Side-chain replacements in a minibinder against L-rhamnose mutarotase

The binder covered a largely helical surface of L-rhamnose mutarotase, where leucine, phenylalanine and alanine side chains lay among several arginines, a lysine and a few acidic groups. All structures and binding outcomes here were computed, and none was checked by experiment.

The target sequence was: MSSSSNTTRHVMTLDLKADPRGIAAYRRHHGRIFPEVRDSLLRVGVLRMDIYQLERRLVMVMDTKEGFDLERSFAAHVASHPRCAEWEALMKTFQRAPPGARPGQLWTPMESIFRLEPRSSRAPRTRGRRSRPRRVR

The starting binder, 72 residues long, was: DDDTDKYKVRVIKDNFGIVYIIVENEKGEALGVIEYPDGKEPYIEKDLSPKQVKKIVKKILKEIKKLEKENQ

Here is the predicted structure of the unmutated complex.
């Protein structure tokens, strides 16, 4: 009934430059991000952010509050503190636009093409129908 | 010399105490980066002309010299 979650999931992709030192540095930075960046991301409405890596390909899965706008909220985040602007500039040194990015775009939104929803937990696991004999009419 | 003035330099200290010298074009794209003072050679963006690479390296070296003076 209620959409009280008021959350939006964003899935985005990005590549890393083909530089082993840069790839290692990128991973190291994400083990200990600037505190100002963490605080600012939370303040602009990011609830959860996970980044996954395969080779040079990155995928970010991010959940955000209602009212979060990908473009406007990230702009506000970067502008919120000098260290956020520095973090953005530093991260760009490792990053490469993925295929399908618009000019100047780095993290690029991915389209959802399938979702499998879980079965309701109220449905009985077994339909051996042991709770109701067939002949009990 | 005029071409070297097109590139902008950022100096950023990370949480590990590493200082990065970053050379950007006018669009804010990183063309070269080196760790200071321990970096042995910069990473330079691919597909740049030898002339562009020389200008970027010159900008990095100028910034290193500036930082060395400030540390005195």
């Amino acid at each position: 009934m209620s959409s009280s979650s008021n959350t939006t999931r964003h899935v985005m992709t990005l590549d890393l430059k083909a530089d082993p030192r840069g790839i290692a540095a990128y991973r190291r930075h994400h083990g200990r991000i600037f505190p100002e960046v963490r605080d600012s991301l939370l303040r602009v409405g990011v609830l959860r952010m996970d980044i996954y890596q395969l080779e040079r390909r990155l995928v970010m899965v991010m959940d955000t509050k209602e009212g979060f706008d990908l473009e406007r909220s990230f702009a506000a985040h970067v502008a919120s503190h000098p260290r956020c602007a520095e973090w953005e500039a530093l991260m760009k040194t490792f990053q490469r636009a993925p295929p399908g990015a618009r000019p100047g775009q780095l993290w690029t939104p991915m389209e959802s093409i399938f979702r499998l929803e879980p079965r309701s937990s109220r449905a009985p696991r077994t339909r051996g129908r042991r709770s109701r004999p067939r002949r009990v009419r | 010399d005029d071409d070297t003035d097109k590139y902008k330099v950022r100096v950023i200290k990370d949480n590990f105490g590493i200082v990065y010298i970053i050379v950007e074009n006018e669009k804010g794209e990183a063309l070269g980066v080196i760790e200071y003072p321990d970096g042995k050679e910069p990473y330079i963006e691919k597909d740049l002309s030898p002339k562009q690479v020389k200008k970027i390296v010159k900008k990095i070296l100028k910034e290193i010299k500036k930082l060395e003076k400030e540390n005195q």

Each candidate was built from, and compared with, the best design up to that point, called the parent sequence. Replaced residues always belong to the binder, and the residues they touch belong to the target.

The first candidate changed Arg10 to Val and Tyr20 to Thr. Arg10, on the first strand, had rested on the target's Ala89, while Tyr20, on the second, had hydrogen-bonded to Arg28 and His29 and lain against His29 and Leu90. According to the structural model, the pair greatly decreased binding. No reliable placement emerged. Threonine was probably too short to do the tyrosine's work, though the two replacements were not separated.

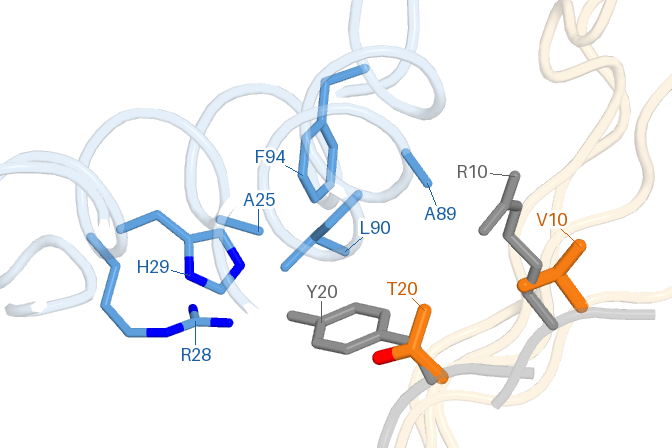
Tyr20 to Thr and Arg10 to Val, laid onto the parent's pose, with old side chains gray, new ones orange, and target residues including Arg28, His29, Ala89 and Leu90 blue. Each close-up shows one of several predicted models, with close polar atoms joined by dashes; the description keeps to bonds found in a majority of the models.

Asn15 to Leu came with Val53 to Arg. Asn15 sat in a loop against the target's Arg32 and Phe34, and Val53, in the second helix, had no lasting contact. This candidate was predicted to bind more tightly and became the parent sequence. Leu15 kept both neighbors and reached Pro35, while Arg53 stayed off the interface. Elsewhere the binder's Val33 met Thr93 and its Tyr43 hydrogen-bonded to Arg96, although Ile12 left Ala89 and Asp14 left Phe34. Leucine plausibly suited the nonpolar phenylalanine and proline rings, but a contribution from Arg53 could not be excluded.

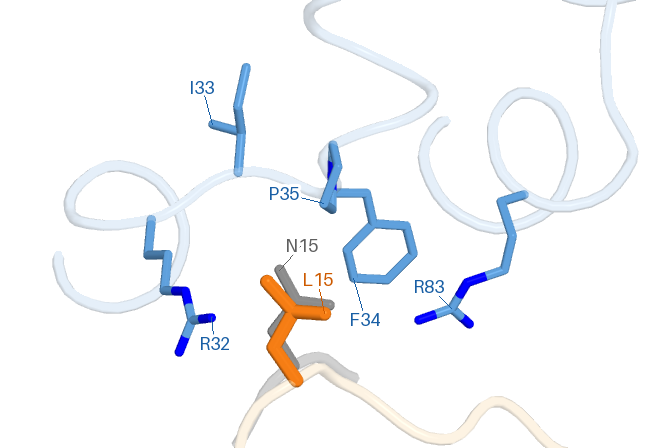
Asn15 to Leu, beside the target's Arg32, Phe34 and Pro35.

Glu41 to Tyr altered a loop residue whose backbone had hydrogen-bonded to the target's Arg21. Predicted affinity increased, and the replacement was carried forward. Tyr41 lay against Arg21, Gly22 and Phe94 and hydrogen-bonded to the backbone of Thr93. A long aromatic side chain with a polar tip apparently bridged two stretches of the target that glutamate had not connected.

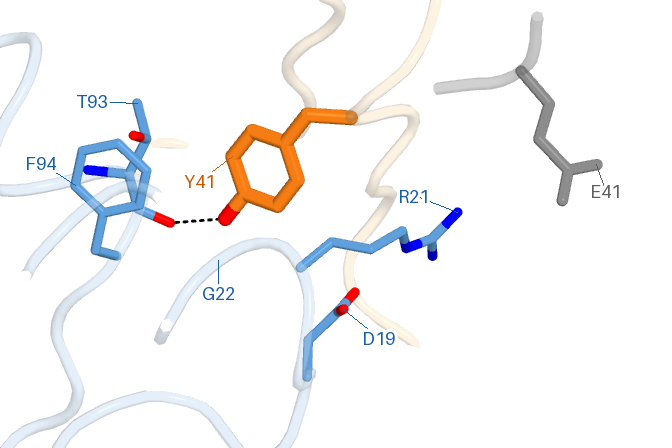
Glu41 to Tyr, with the old binder laid onto the new pose, near the target's Arg21, Gly22, Thr93 and Phe94.

Leu15 to Met was combined with Ile22 to Val. Leu15 had covered the target's Arg32, Phe34 and Pro35, and Ile22, on the second strand, had touched Thr93. The pair merited a look because it severely impaired modelled binding. The binder had no dependable pose, so contacts could not show whether the more flexible methionine or the smaller valine was responsible.

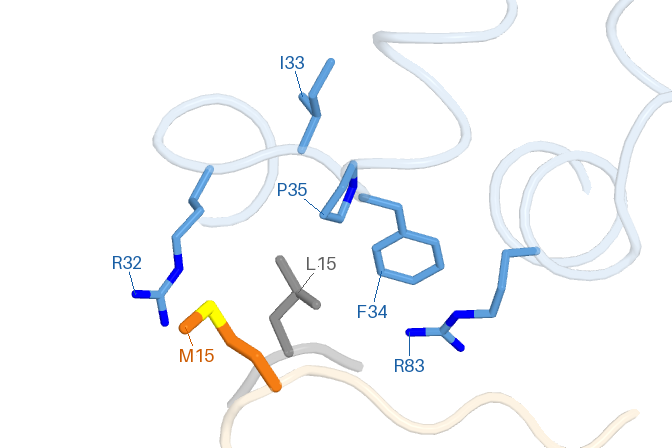
Leu15 to Met, laid onto the parent's pose, by the target's Arg32, Phe34 and Pro35.

The next candidate carried Leu15 to Asp, at the target's Phe34 patch, and Tyr43 to Asp. Tyr43, in a loop, had leaned on Lys17 and Asp19 and hydrogen-bonded to Arg96. Introducing both was predicted to lower binding sharply, and no trustworthy complex resulted. One carboxylate would have faced a nonpolar patch and the other the like charge of Asp19, either of which could have been costly.

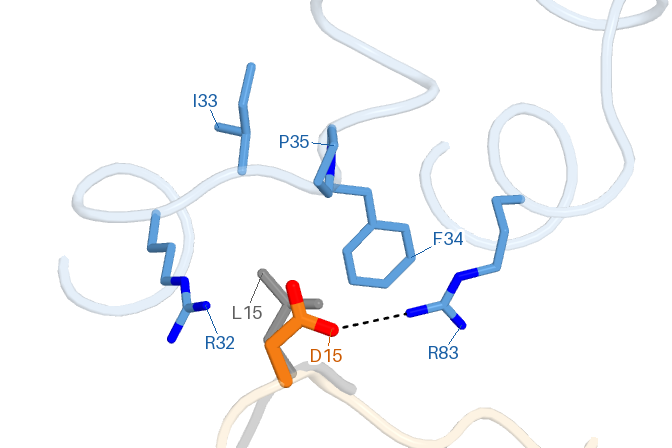
Leu15 to Asp, with the target's Arg32, Phe34 and Pro35.

Lys40 to Ser changed a loop residue that had no persistent contact with the target. According to the structural model, it greatly decreased binding, leaving the binder's placement uncertain. The contacts did not explain this. An effect on the loop carrying the binder's Tyr41 was possible but unproven.

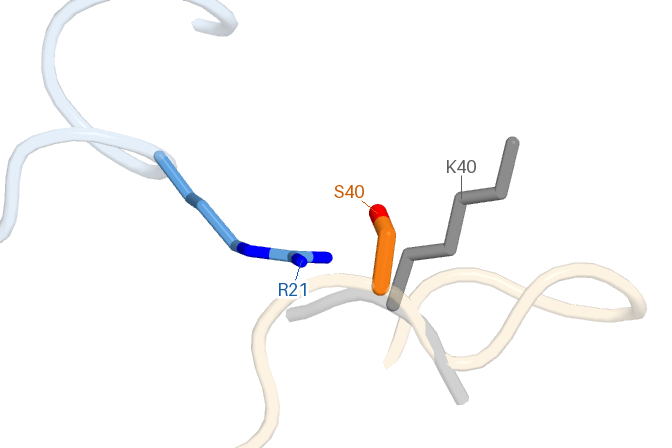
Lys40 to Ser, shown with the target's Arg21.

Glu24 to Asp was paired with Glu35 to Lys. Glu24, on the second strand, had only grazed the target's Ala89, whereas Glu35, on the third, had formed a salt bridge with Arg28. This binder was expected to hold the target far more loosely, and it could not be placed with confidence. Reversing the charge opposite an arginine seemed the likelier cause, although neither replacement was tried alone.

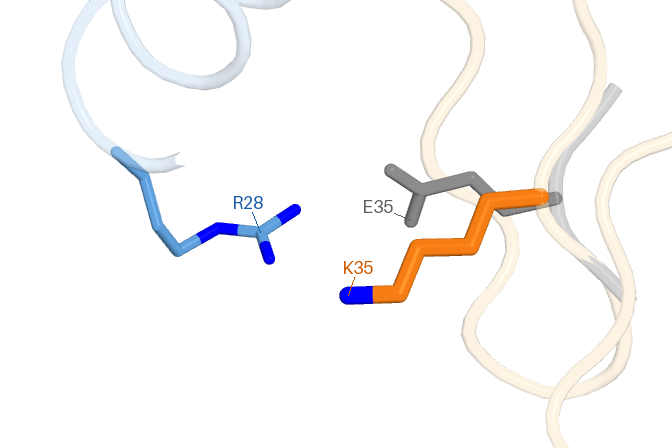
Glu35 to Lys, laid onto the parent's pose, opposite the target's Arg28.

Tyr20 to Ile replaced the residue that had hydrogen-bonded to the target's Arg28 and His29 and pressed against His29 and Leu90. Computed affinity fell far below that of the parent sequence. Ile20 retained only Leu90. Around it, the binder's Asp14 lost His29, while Ile12 gained Phe34, Glu35 bonded to His29 and Lys40 met Arg28. These adjustments apparently could not make up for the tyrosine's ring and hydroxyl.

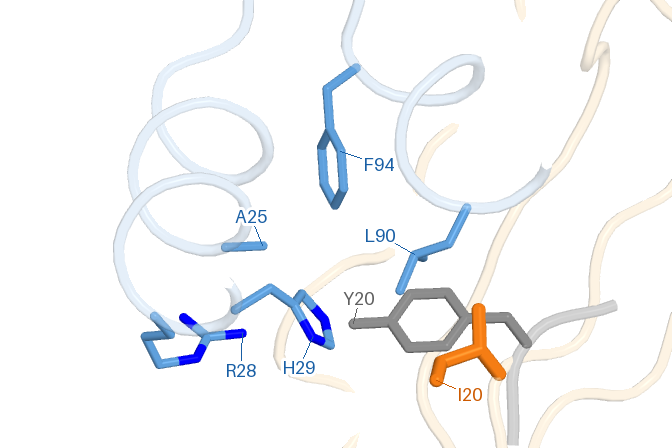
Tyr20 to Ile, among the target's Arg28, His29, Leu90 and Phe94.

Tyr41 to Leu exchanged the ring that had spanned the target's Arg21, Gly22, Thr93 and Phe94. It was worth noting because it strongly impaired predicted binding. Leu41 merely brushed Arg21, the binder's Tyr43 came off Asp19, and its Glu45 lost a salt bridge to Lys17. Nonpolar character alone seemed insufficient here, and the tyrosine may also have positioned the rest of its loop.

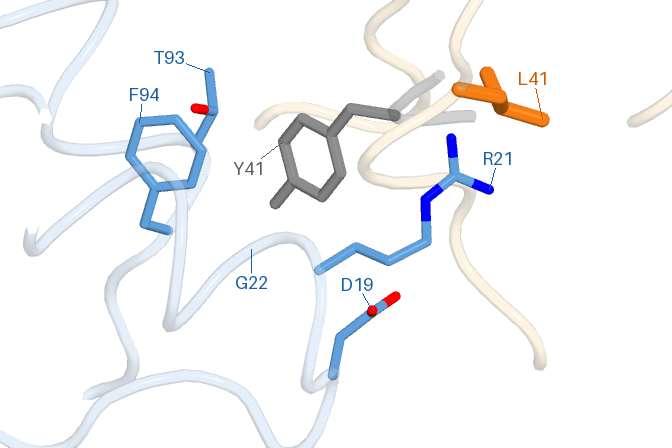
Tyr41 to Leu, near the target's Arg21, Gly22, Thr93 and Phe94.

Leu15 to Asn and Tyr20 to Phe came together. The leucine had covered the target's Arg32, Phe34 and Pro35, and the tyrosine had bonded to Arg28 and His29. Introducing them was expected to lower binding. Asn15 left its patch for a hydrogen bond to Arg83, while Phe20 still lay on His29 and Leu90 but made no hydrogen bonds. Both the lost nonpolar cover and the missing hydroxyl could have contributed.

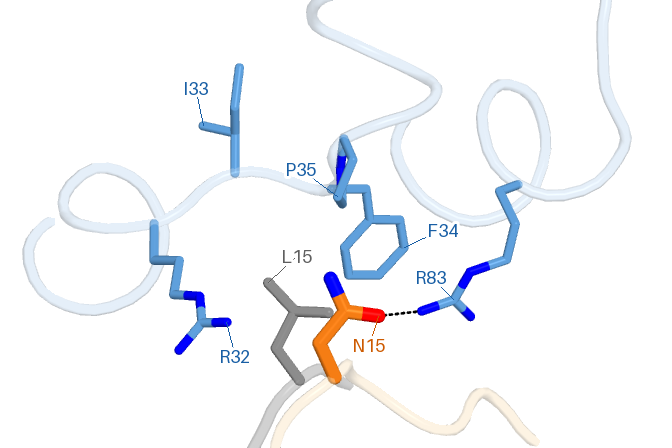
Leu15 to Asn, with the target's Arg32, Phe34, Pro35 and Arg83.

Another candidate joined Asp14 to Gln with Leu15 to Asn. In the parent sequence Asp14, on the first strand, had paired with the target's Arg28 and touched His29, while Leu15 lay on the Phe34 patch. The structural model indicated a large decrease in binding and gave no settled pose. Since the starting binder had docked with Asn15, suspicion fell on the loss of the short acidic side chain at position 14.

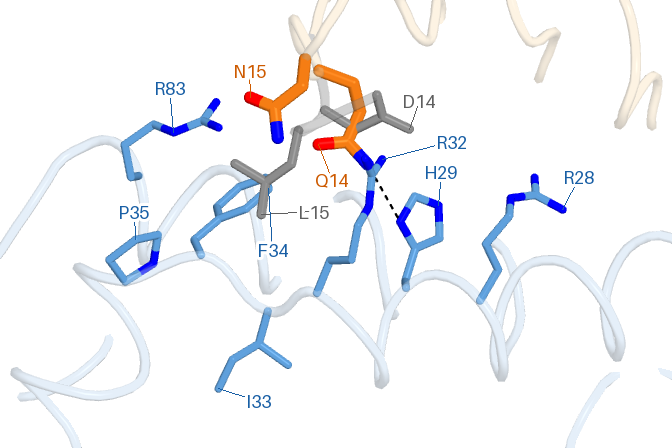
Asp14 to Gln and Leu15 to Asn, by the target's Arg28, His29, Arg32 and Phe34.

Tyr41 to Glu was tried with Glu45 to Asp. Tyr41 had reached from the target's Arg21 to Phe94, and Glu45, in the same loop, had made salt bridges with Lys17 and Arg96. The candidate was predicted to bind much more loosely. Glu41 offered only a backbone hydrogen bond to Arg21, and Asp45 scarcely reached Arg96. Beyond the loss of the ring, aspartate appeared too short to maintain the salt bridges despite keeping the charge.

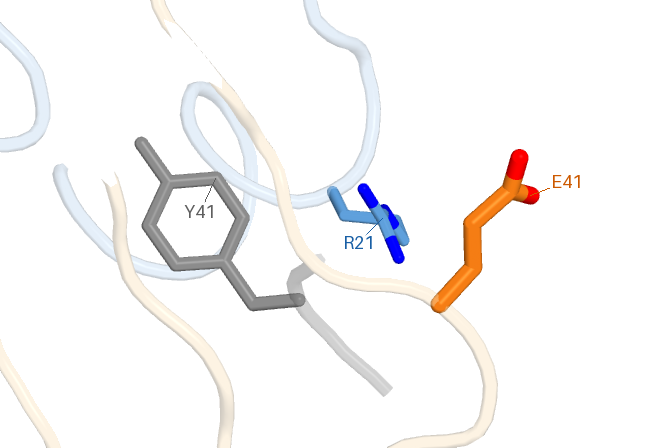
Tyr41 to Glu, with the old binder laid onto the new pose, beside the target's Arg21.

Tyr41 to Gln and Tyr43 to Asp replaced both tyrosines of that loop. The first had lain on the target's Arg21, Gly22 and Phe94, and the second had engaged Lys17, Asp19 and Arg96. Modelled affinity dropped steeply relative to the parent sequence. Neither new residue held a consistent contact, and the binder's Glu35 lost its salt bridge to Arg28. The smaller polar groups probably lacked the broad surfaces that had seated the loop.

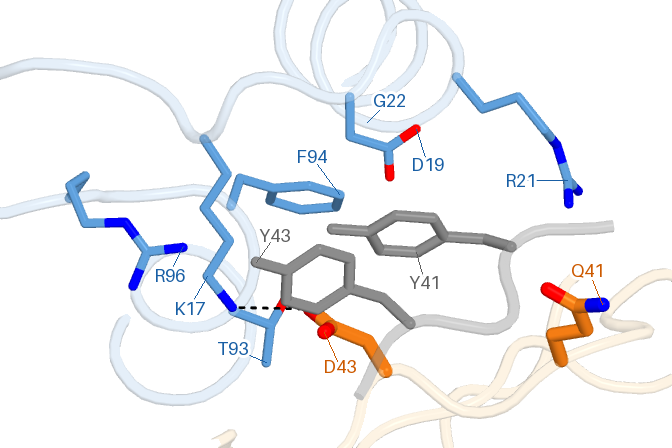
Tyr41 to Gln and Tyr43 to Asp, with the target's Lys17, Asp19, Arg21, Phe94 and Arg96.

Ile22 to Leu moved the branch point of a side chain that had rested on the target's Thr93. This replacement deserved a look because it impaired computed binding. Leu22 touched Ala89 as well as Thr93, and the binder's Ala30 gained Lys92, but its Tyr43 lost Asp19. The contacts gave no clear explanation, though isoleucine's greater preference for strands may have mattered.

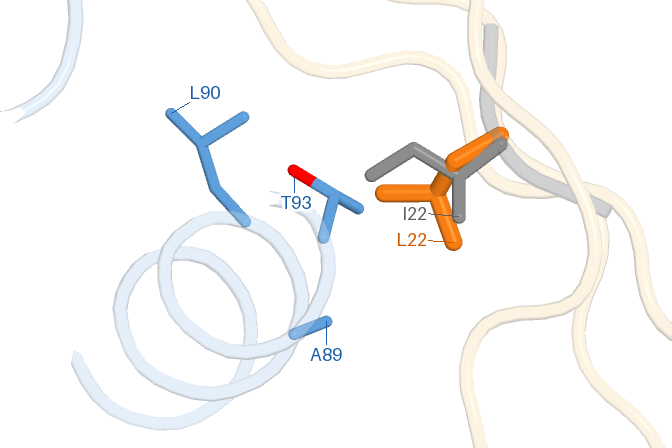
Ile22 to Leu, against the target's Ala89, Leu90 and Thr93.

Asp14 to Glu and Tyr20 to Phe altered two residues that had both engaged the target's Arg28 and His29. Introducing them was predicted to lower binding greatly, and no reliable arrangement was found. Phe20 had been compatible with a docked pose earlier, which suggested that lengthening the acid at position 14 added to the cost of removing the hydroxyl.

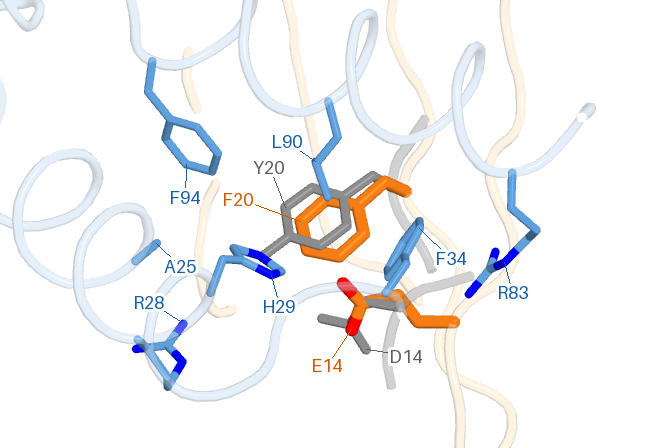
Asp14 to Glu and Tyr20 to Phe, around the target's Arg28, His29, Phe34 and Leu90.

Arg10 to Met and Ile12 to Val both fell on the first strand, where Arg10 had touched the target's Ala89 and Ile12 had touched Glu86 and Leu90. According to the structural model, binding was about unchanged, and the parent sequence was kept. Both new residues preserved those contacts, and Val12 added Phe34. The binder also gained contacts with Ala89 and Lys92, while its Glu35 lost Arg28 and its Tyr43 lost Asp19. These positions seemed tolerant, although gains and losses may have cancelled.

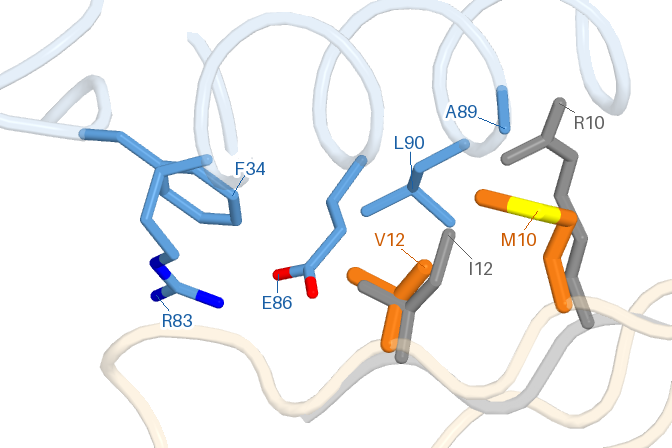
Arg10 to Met and Ile12 to Val, near the target's Phe34, Glu86, Ala89 and Leu90.

Leu15 to Val accompanied Tyr41 to Thr, shortening the side chains that had covered the target's Phe34 patch and its surface between Arg21 and Phe94. This binder was expected to attach far more loosely. Val15 kept Arg32 and Phe34 but missed Pro35, and Thr41 made only a backbone hydrogen bond to Arg21. Insufficient reach at one or both sites was the likely reason.

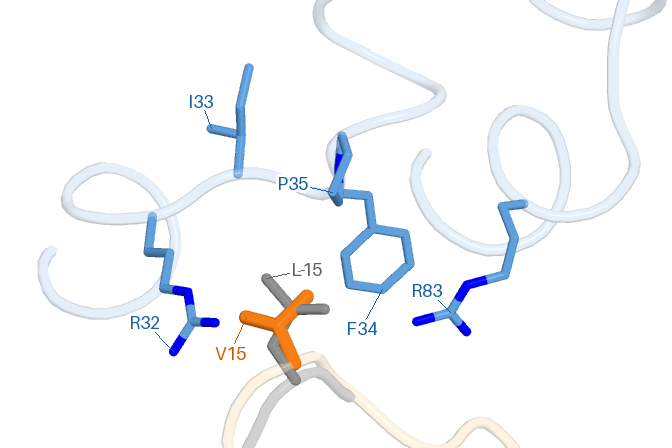
Leu15 to Val, beside the target's Arg32, Phe34 and Pro35.

Ala30 to Ser was combined with Val33 to Tyr. Ala30, in a loop, and Val33, on the third strand, had each touched the target's Thr93. Predicted affinity rose above that of the parent sequence, and both replacements were kept. Ser30 stayed on Thr93, while Tyr33 lay against Asp19, Thr93 and Phe94 and hydrogen-bonded to Asp19 and the backbone of Gly22. The binder's Tyr20 gained Phe94, and its Tyr41, now confined to Arg21, added a backbone hydrogen bond there. The new ring probably filled space that valine had left open, though its effect was not isolated from the serine's.

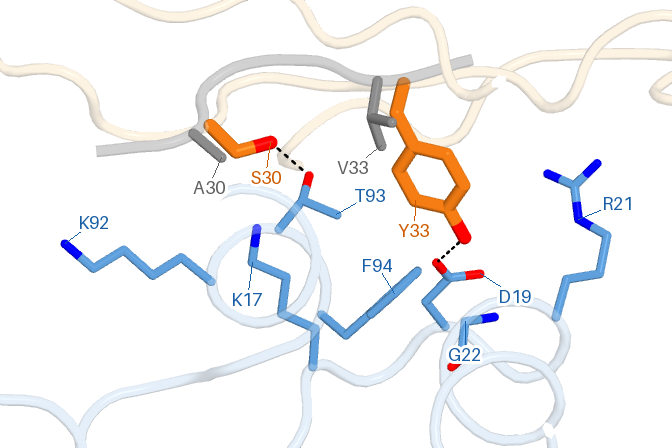
Val33 to Tyr and Ala30 to Ser, with the target's Asp19, Gly22, Thr93 and Phe94.

That candidate was the best of the series, with a confidently modelled interface and far better predicted binding than the start. It differed from the starting binder by Leu15, Ser30, Tyr33, Tyr41 and Arg53.

Its sequence was: DDDTDKYKVRVIKDLFGIVYIIVENEKGESLGYIEYPDGKYPYIEKDLSPKQRKKIVKKILKEIKKLEKENQ

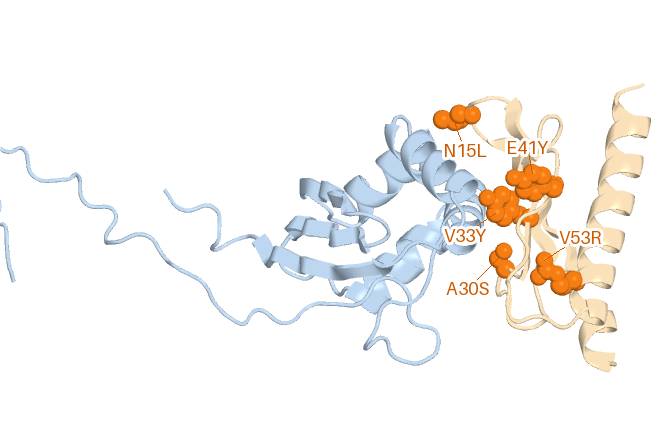
The whole final complex, with the target pale blue, the binder pale orange and the side chains that differ from the start as orange spheres.

Overall, the predictions favored tyrosines where this target mixed nonpolar surface with hydrogen-bonding partners. Binder position 20 faced the target's Arg28, His29 and Leu90, position 33 lay between Asp19 and Phe94, position 41 met Arg21, and position 43 covered Lys17, Asp19 and Arg96. Single replacements supported this at positions 20 and 41, while the evidence at 33 and 43 came from pairs. The favored nonpolar residues were leucine at 15, long enough to cover the target's Phe34 and Pro35, and isoleucine at 22, over Thr93.

The predictions also favored acidic residues opposite the target's basic ones, with the binder's Asp14 and Glu35 near Arg28 and its Glu45 between Lys17 and Arg96. Binder positions 10 and 12 accepted methionine and valine together, whereas Lys40 was better retained despite its lack of steady contacts. The changes to avoid, several of them seen only in combination, were shrinking the interface tyrosines, making position 15 short or polar, and altering the charge or length of those acidic side chains.